Designing a minibinder against a YgiT-type zinc finger protein

The site on this bacterial YgiT-type zinc finger domain-containing protein posed a problem of mixed chemistry. Tyrosines and aliphatic side chains lay among histidines, arginines and acids, so a binder had to cover greasy surface while accommodating the polar groups beside it. All structures and binding effects described here came from computer prediction rather than experiment.

The target sequence was: MYGYRCEYCEGTVQSRTVKREAFKHRDGFVILEDVTIGVCDTCGNRYYSADILHTVHAVATGIKSPERTEQIPVSHLESA

The starting binder, 79 residues long, was: GESEEIIKEFAREFMEVLSKPSKDKKEAIEDVFKKYEGSISAYGEDFSTFFSSILDKYEPIPSKTAQFLLKFLDKLDKQ

Computed backbone of the complex, before any changes:
């Protein structure tokens, strides 16, 4: 996963461990904590392993139970 | 068997789509899904297993491509 040529520029995809990475899936989000991803050192594009995608999908579909859930604030633009 | 040959054809077409620039992949992925929709309904578990193995070969996966692939995984599970 490291040292790959970026698909969008001439940069190099480098390993980075991040505290939280959010994935939009279906109508919600799945957050992976303390996950290692690829980040292009020039343009900042992010890259994921297959295991990351399988885990996100498994959590989103209920095959894998999340460790915890978080509430998301919701509001209307006016009066709410 | 027949499912094996259909899955091999799907594999070839899907891998070609994954090699495209990210901006072109959405429509191409949707087209392949539509082309094989009947076969996916008939042999869905075999397609899901194969699709998972393809993802292992295509990594690292750009985040924009990942969004399309997650939608496709969702469609495979609903079959």
């Amino acid at each position: 996963m490291y040292g790959y040529r970026c698909e969008y520029c001439e940069g190099t995809v480098q390993s980075r461990t991040v505290k939280r990475e959010a994935f939009k899936h279906r109508d919600g989000f799945v957050i992976l904590e303390d996950v290692t991803i690829g980040v292009c050192d020039t343009c900042g594009n992010r890259y994921y392993s297959a295991d990351i995608l399988h885990t996100v999908h498994a959590v989103a579909t209920g095959i894998k139970s999340p460790e915890r859930t978080e509430q998301i604030p919701v509001s209307h633009l006016e009066s709410a | 068997g027949e499912s094996e040959e259909i899955i091999k054809e799907f594999a070839r077409e899907f891998m070609e789509v994954l090699s495209k620039p990210s901006k072109d992949k959405k429509e191409a992925i949707e087209d392949v899904f539509k082309k094989y929709e009947g076969s996916i309904s008939a042999y869905g578990e075999d397609f899901s297993t194969f699709f998972s193995s393809i993802l292992d070969k295509y990594e690292p996966i750009p985040s924009k491509t990942a969004q399309f692939l997650l939608k496709f995984l969702d469609k495979l599970d609903k079959q």

In the starting model, the binder met the target mainly through its third helix, its fourth helix and the loop between them. Each variant was made from the best design so far, called the template, and compared with it. Mutated residues always belonged to the binder.

Leu55 to Gly with Leu73 to Gly was predicted to diminish binding. Leu55, in the third helix, had rested against the target's His54, and Leu73, in the fourth, against its His57. The variant could not be placed reliably on the target. Glycine offers no side chain to cover a histidine ring and tends to loosen helices, so either effect could have contributed.

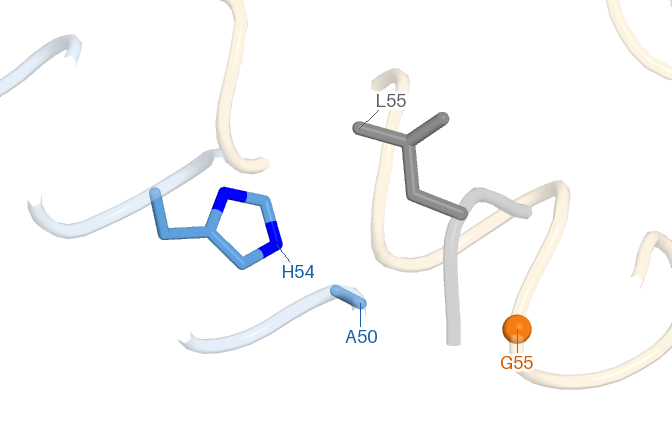
Leu55 to Gly, overlaid on the template's pose near target Ala50 and His54, with the old side chain in gray, the new residue in orange and target residues in blue. Here and below, any dashes link polar atoms that lie close in one sampled model; a bond that most other predictions lack is treated as absent in the text.

Asp56 to Ser with Pro62 to Tyr was also predicted to diminish binding. Asp56, in the third helix, had only grazed the target's Ala50 and His54, whereas Pro62 in the loop had nestled against its Glu7, Tyr8 and Tyr47. No dependable complex emerged. Replacing a compact, rigid ring with a bulky aromatic was the likelier cause, though the mutations were not separated.

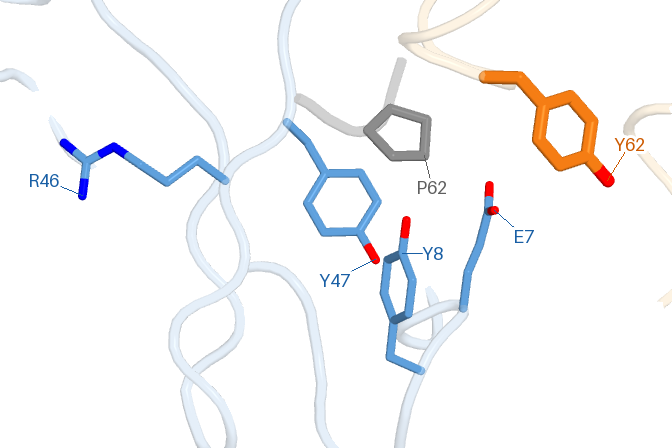
Pro62 to Tyr, overlaid on the template's pose beside target Glu7, Tyr8, Arg46 and Tyr47.

Asp77 to Ser left predicted binding about the same. Serine kept the hydrogen bond from this fourth-helix position to the target's His57, and the binder's Glu59 picked up a contact with target Ala50. The negative charge appeared dispensable, but the template was not replaced.

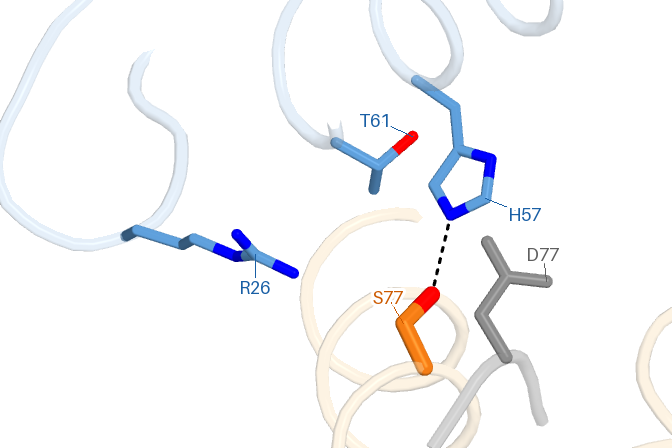
Asp77 to Ser, with target Arg26, His57 and Thr61.

Asp77 to Ala likewise made little predicted difference. Alanine could not form the hydrogen bond and only brushed the target's His57, suggesting that the bond itself contributed little.

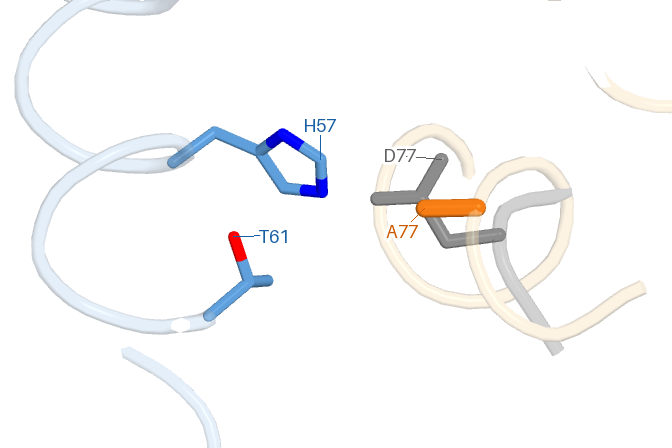
Asp77 to Ala, with target His57 and Thr61.

With Ile61 to Val, predicted binding was essentially unchanged. This loop residue kept its backbone-to-backbone hydrogen bond with the target's Tyr48, although the shorter side chain lost contact with target Leu53.

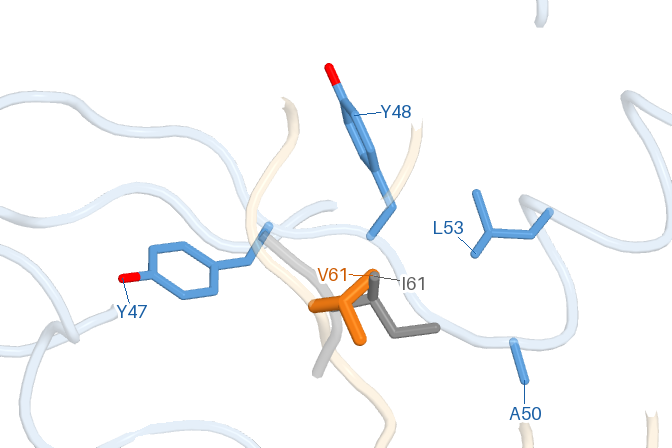
Ile61 to Val, near target Tyr47, Tyr48, Ala50 and Leu53.

Ile61 to Ala was predicted to diminish binding. The complex became too uncertain to show whether the bond to target Tyr48 survived. Since valine had been tolerated without reaching target Leu53, that contact alone was a poor explanation. Isoleucine and valine both branch at the beta carbon and favor an extended backbone, which may have held the loop in shape for hydrogen bonding.

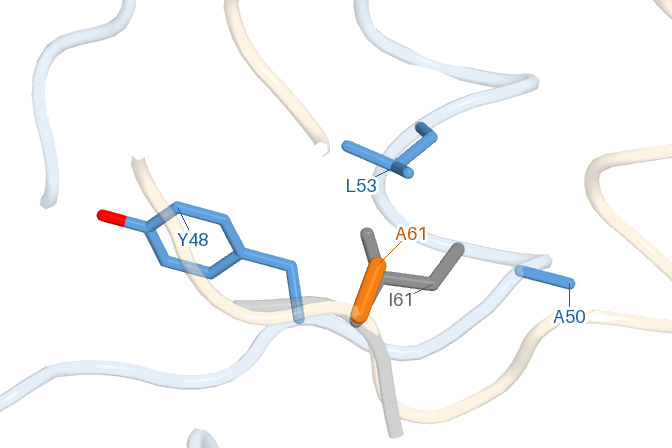
Ile61 to Ala, near target Tyr48, Ala50 and Leu53.

Pro60 to Tyr with Leu70 to Glu was predicted to diminish binding. Pro60 in the loop had lain against the target's Met1, Tyr4 and Tyr47. Leu70, in the fourth helix, had contacted target His25, Leu53 and Val56, with a backbone hydrogen bond to His25. The variant had no trustworthy placement. Burying a carboxylate against leucine and valine would be costly, but the pair could not establish which mutation mattered.

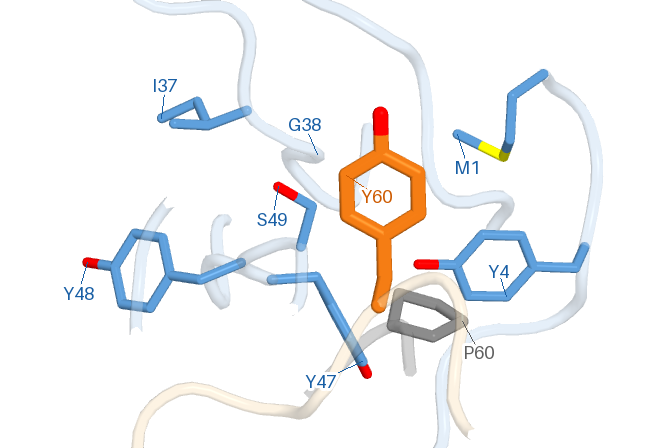
Pro60 to Tyr, with target residues including Met1, Tyr4, Tyr47 and Tyr48.

Leu70 to Thr, on its own, was predicted to diminish binding too, and its bound arrangement was uncertain. Threonine is shorter, partly polar and less comfortable in a helix, so it probably covered the target's Leu53 and Val56 less well than leucine had.

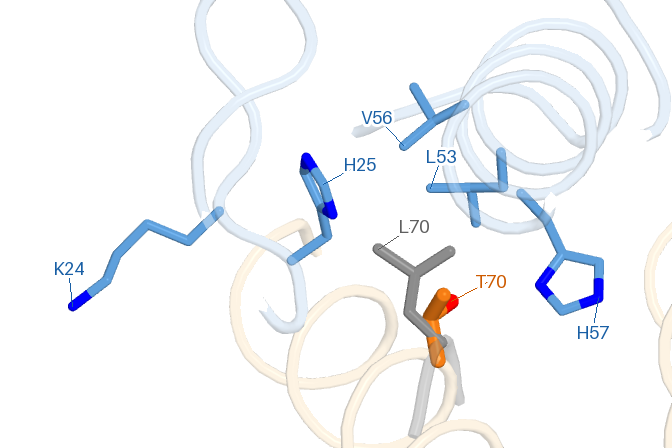
Leu70 to Thr, among target Lys24, His25, Leu53, Val56 and His57.

For Tyr58 to Phe with Ala66 to Lys, the prediction was diminished binding. Tyr58, in the third helix, had made only glancing contact with the target's Glu7, while Ala66, in the fourth, had sat against its Tyr48 and Leu53. No reliable complex was obtained. A long, charged lysine where a methyl group had fitted seemed more disruptive than the loss of a hydroxyl, though neither was tested alone.

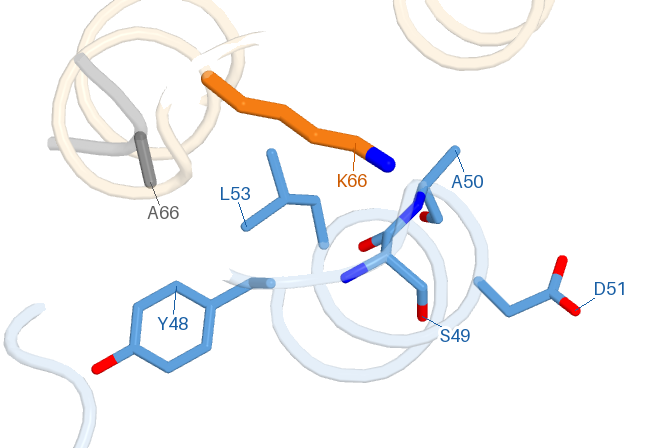
Ala66 to Lys, overlaid on the template's pose near target Tyr48, Ser49, Ala50, Asp51 and Leu53.

Leu70 to Asn was predicted to diminish binding, again without a credible bound structure. Asparagine roughly resembles leucine in shape but ends in a polar amide. Together with threonine and glutamate, it suggested that the surface around target Leu53 and Val56 needed a nonpolar partner.

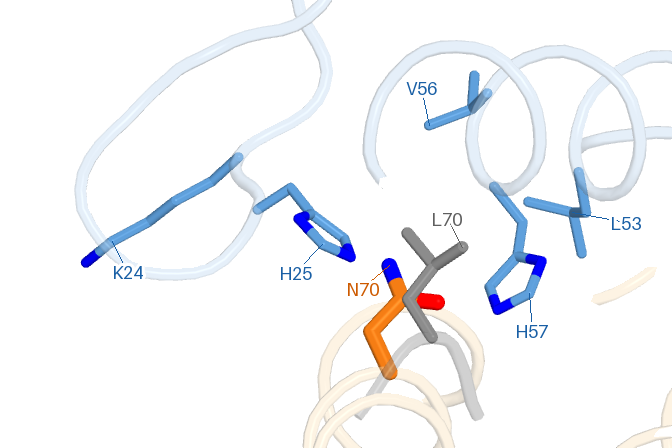
Leu70 to Asn, among target Lys24, His25, Leu53, Val56 and His57.

Ser52 to Leu with Asp74 to Glu was predicted to boost binding. Ser52, in the third helix, had scarcely reached the target's His54. Leucine spread across target Leu53, His54 and His57 and made a backbone hydrogen bond to His54. In the fourth helix, Asp74 had contacted target His25 and formed a salt bridge with Arg26, while glutamate kept only a simple contact with Arg26. The added nonpolar coverage was therefore the more plausible source of the gain, though it was not isolated. Both mutations entered the template.

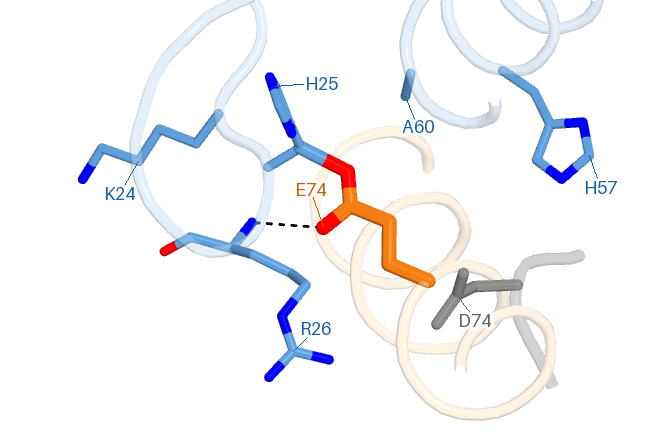
Asp74 to Glu, with target Lys24, His25, Arg26, His57 and Ala60.

Pro60 to Phe with Lys78 to Asp had no clear effect on predicted binding. Phenylalanine kept proline's contacts with target Tyr4 and Tyr47 and also reached Met1. Lys78, in the fourth helix, had lacked a steady partner, and aspartate formed a salt bridge with target Arg26. Meanwhile, the binder's Leu52 lost target Leu53, and its Glu59 lost target Ser49 and a hydrogen bond to the Ala50 backbone. Gains and losses may have cancelled, and neither mutation was kept.

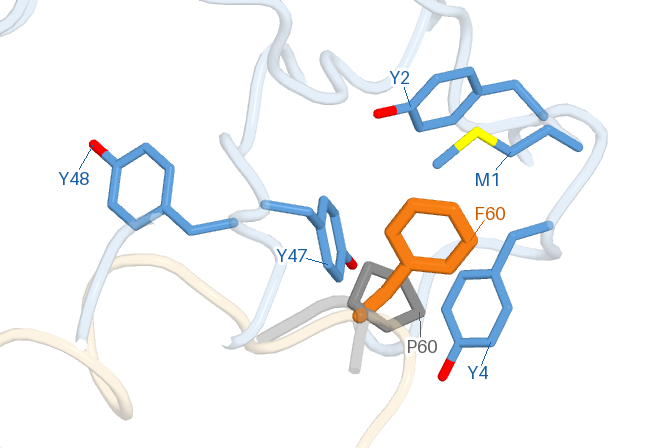
Pro60 to Phe, beside target Met1, Tyr2, Tyr4, Tyr47 and Tyr48.

Leu52 to Asn with Leu69 to Val was predicted to diminish binding. Asparagine retained contact with the target's His54 but gave up the backbone hydrogen bond and the contacts with Leu53 and His57. Val69, in the fourth helix, actually engaged target Leu53 more firmly than leucine had. This pointed toward lost coverage at position 52, although valine's weaker preference for helices could also have mattered.

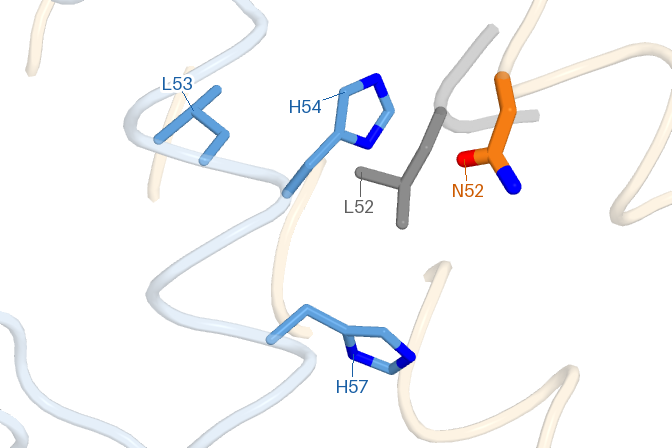
Leu52 to Asn, facing target Leu53, His54 and His57.

Leu73 to Tyr was predicted to diminish binding sharply. Leucine had lain against the target's His57, and with tyrosine the binder had no convincing position. The larger, rigid ring probably did not fit the space beside the target's helix.

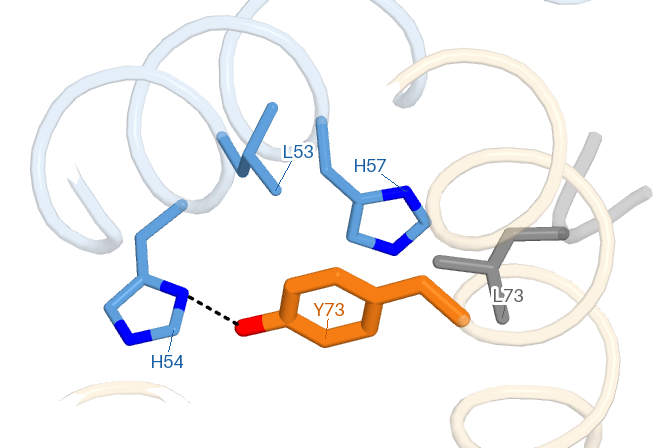
Leu73 to Tyr, facing target Leu53, His54 and His57.

Gly38 to Asp with Ile61 to Val left predicted binding roughly level. Position 38, in the second helix, had no lasting target contact with either residue. Valine again preserved the backbone bond to target Tyr48 while losing Leu53. The binder's Pro60 gained target Ser49, its Glu59 lost target Ser49 and the bond to Ala50, and its Leu70 lost a contact with target Phe23. The template stayed as it was.

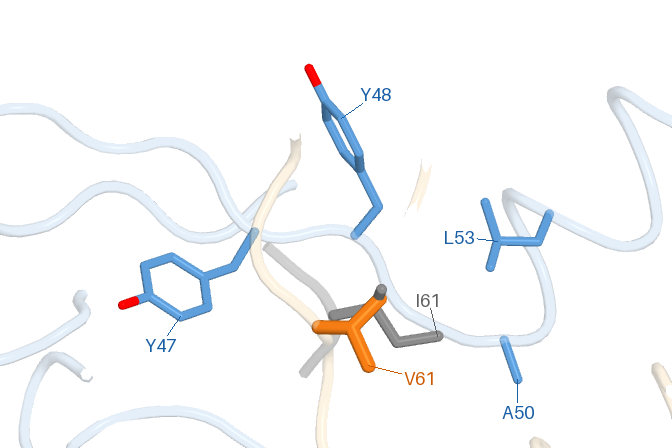
Ile61 to Val, with target Tyr47, Tyr48, Ala50 and Leu53.

Lys78 to Arg was predicted to boost binding. Neither side chain held a steady contact with the target, so the contacts did not explain the gain. Arg78 was carried into the template.

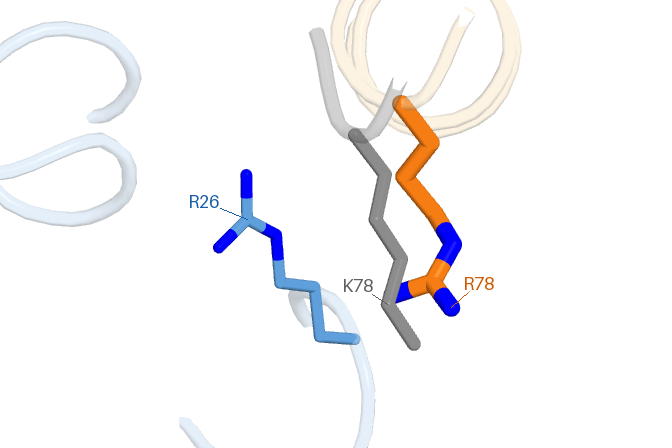
Lys78 to Arg, shown with target Arg26.

Leu73 to Tyr, made on this updated template, was again predicted to diminish binding greatly. Leucine's contact with target His57 once more gave way to an unresolved complex, strengthening the inference that tyrosine fitted poorly here.

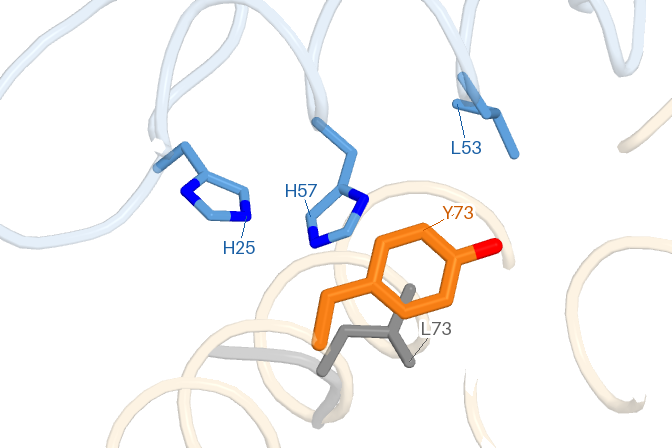
Leu73 to Tyr, near target His25, Leu53 and His57.

Asp56 to Lys with Asp77 to Ser was predicted to boost binding. Where aspartate had merely skimmed the target's Ala50 and His54, Lys56 lay against Ala50 and formed a salt bridge with target Asp51. Ser77 exchanged the hydrogen bond to target His57 for a faint contact with Thr61. The binder's Glu59 gained target Ala50, and its Leu52 lost the backbone bond to target His54. Because Asp77 to Ser alone had been neutral on the starting design, the charge reversal near target Asp51 was the likelier contributor. Both mutations were kept.

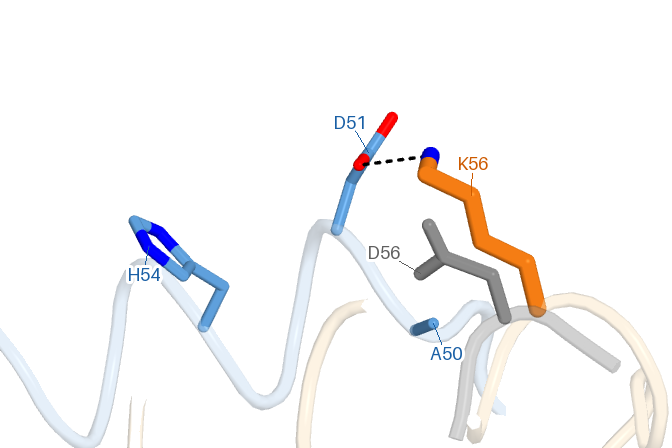
Asp56 to Lys, with target Ala50, Asp51 and His54.

That variant was the best design overall, with a confidently modelled interface and far better predicted binding than the start. It carried Ser52 to Leu, Asp56 to Lys, Asp74 to Glu, Asp77 to Ser and Lys78 to Arg.

Its sequence was: GESEEIIKEFAREFMEVLSKPSKDKKEAIEDVFKKYEGSISAYGEDFSTFFLSILKKYEPIPSKTAQFLLKFLEKLSRQ

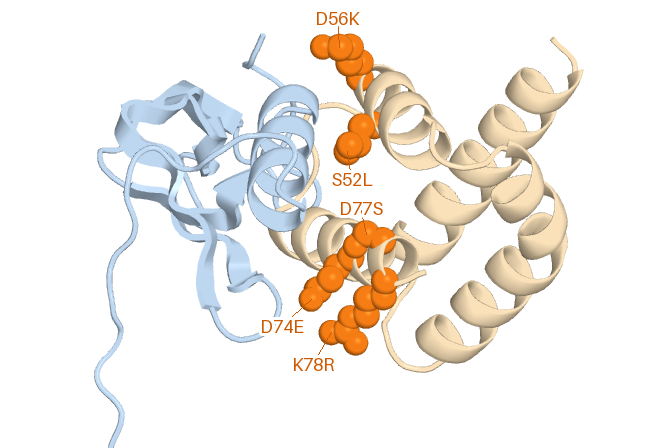
The whole final complex, with the target in pale blue, the binder in pale orange and side chains that differ from the start as orange spheres.

Overall, the predictions favored nonpolar coverage of the target's helix around Leu53, His54, Val56 and His57. Leucines at binder positions 52, 69 and 70 supplied it, with a small Ala66 against target Tyr48 and Leu53. Leucine was also preferred at position 73, although it made no firm contact in the final model. Along the loop, the favored arrangement had Ile61 and Ser63 bonding backbone to backbone with target Tyr48 and Arg46, and Pro60 and Pro62 resting against the target's tyrosines. Valine was tolerated at 61, as was phenylalanine at 60 within a pair of mutations.

Among the charged positions, the best model paired binder Lys56 with target Asp51 and binder Glu74 with target Arg26, a salt bridge that had been absent when glutamate was first introduced. Position 77 was permissive, and Arg78 was favored for unclear reasons, despite ending up near the like charge of target Arg26. The predictions argued most directly against tyrosine at 73, polar side chains at 70 and alanine at 61. With less certainty, because these came in pairs, they also disfavored glycines at 55 and 73, asparagine at 52, tyrosine at 62 and lysine at 66.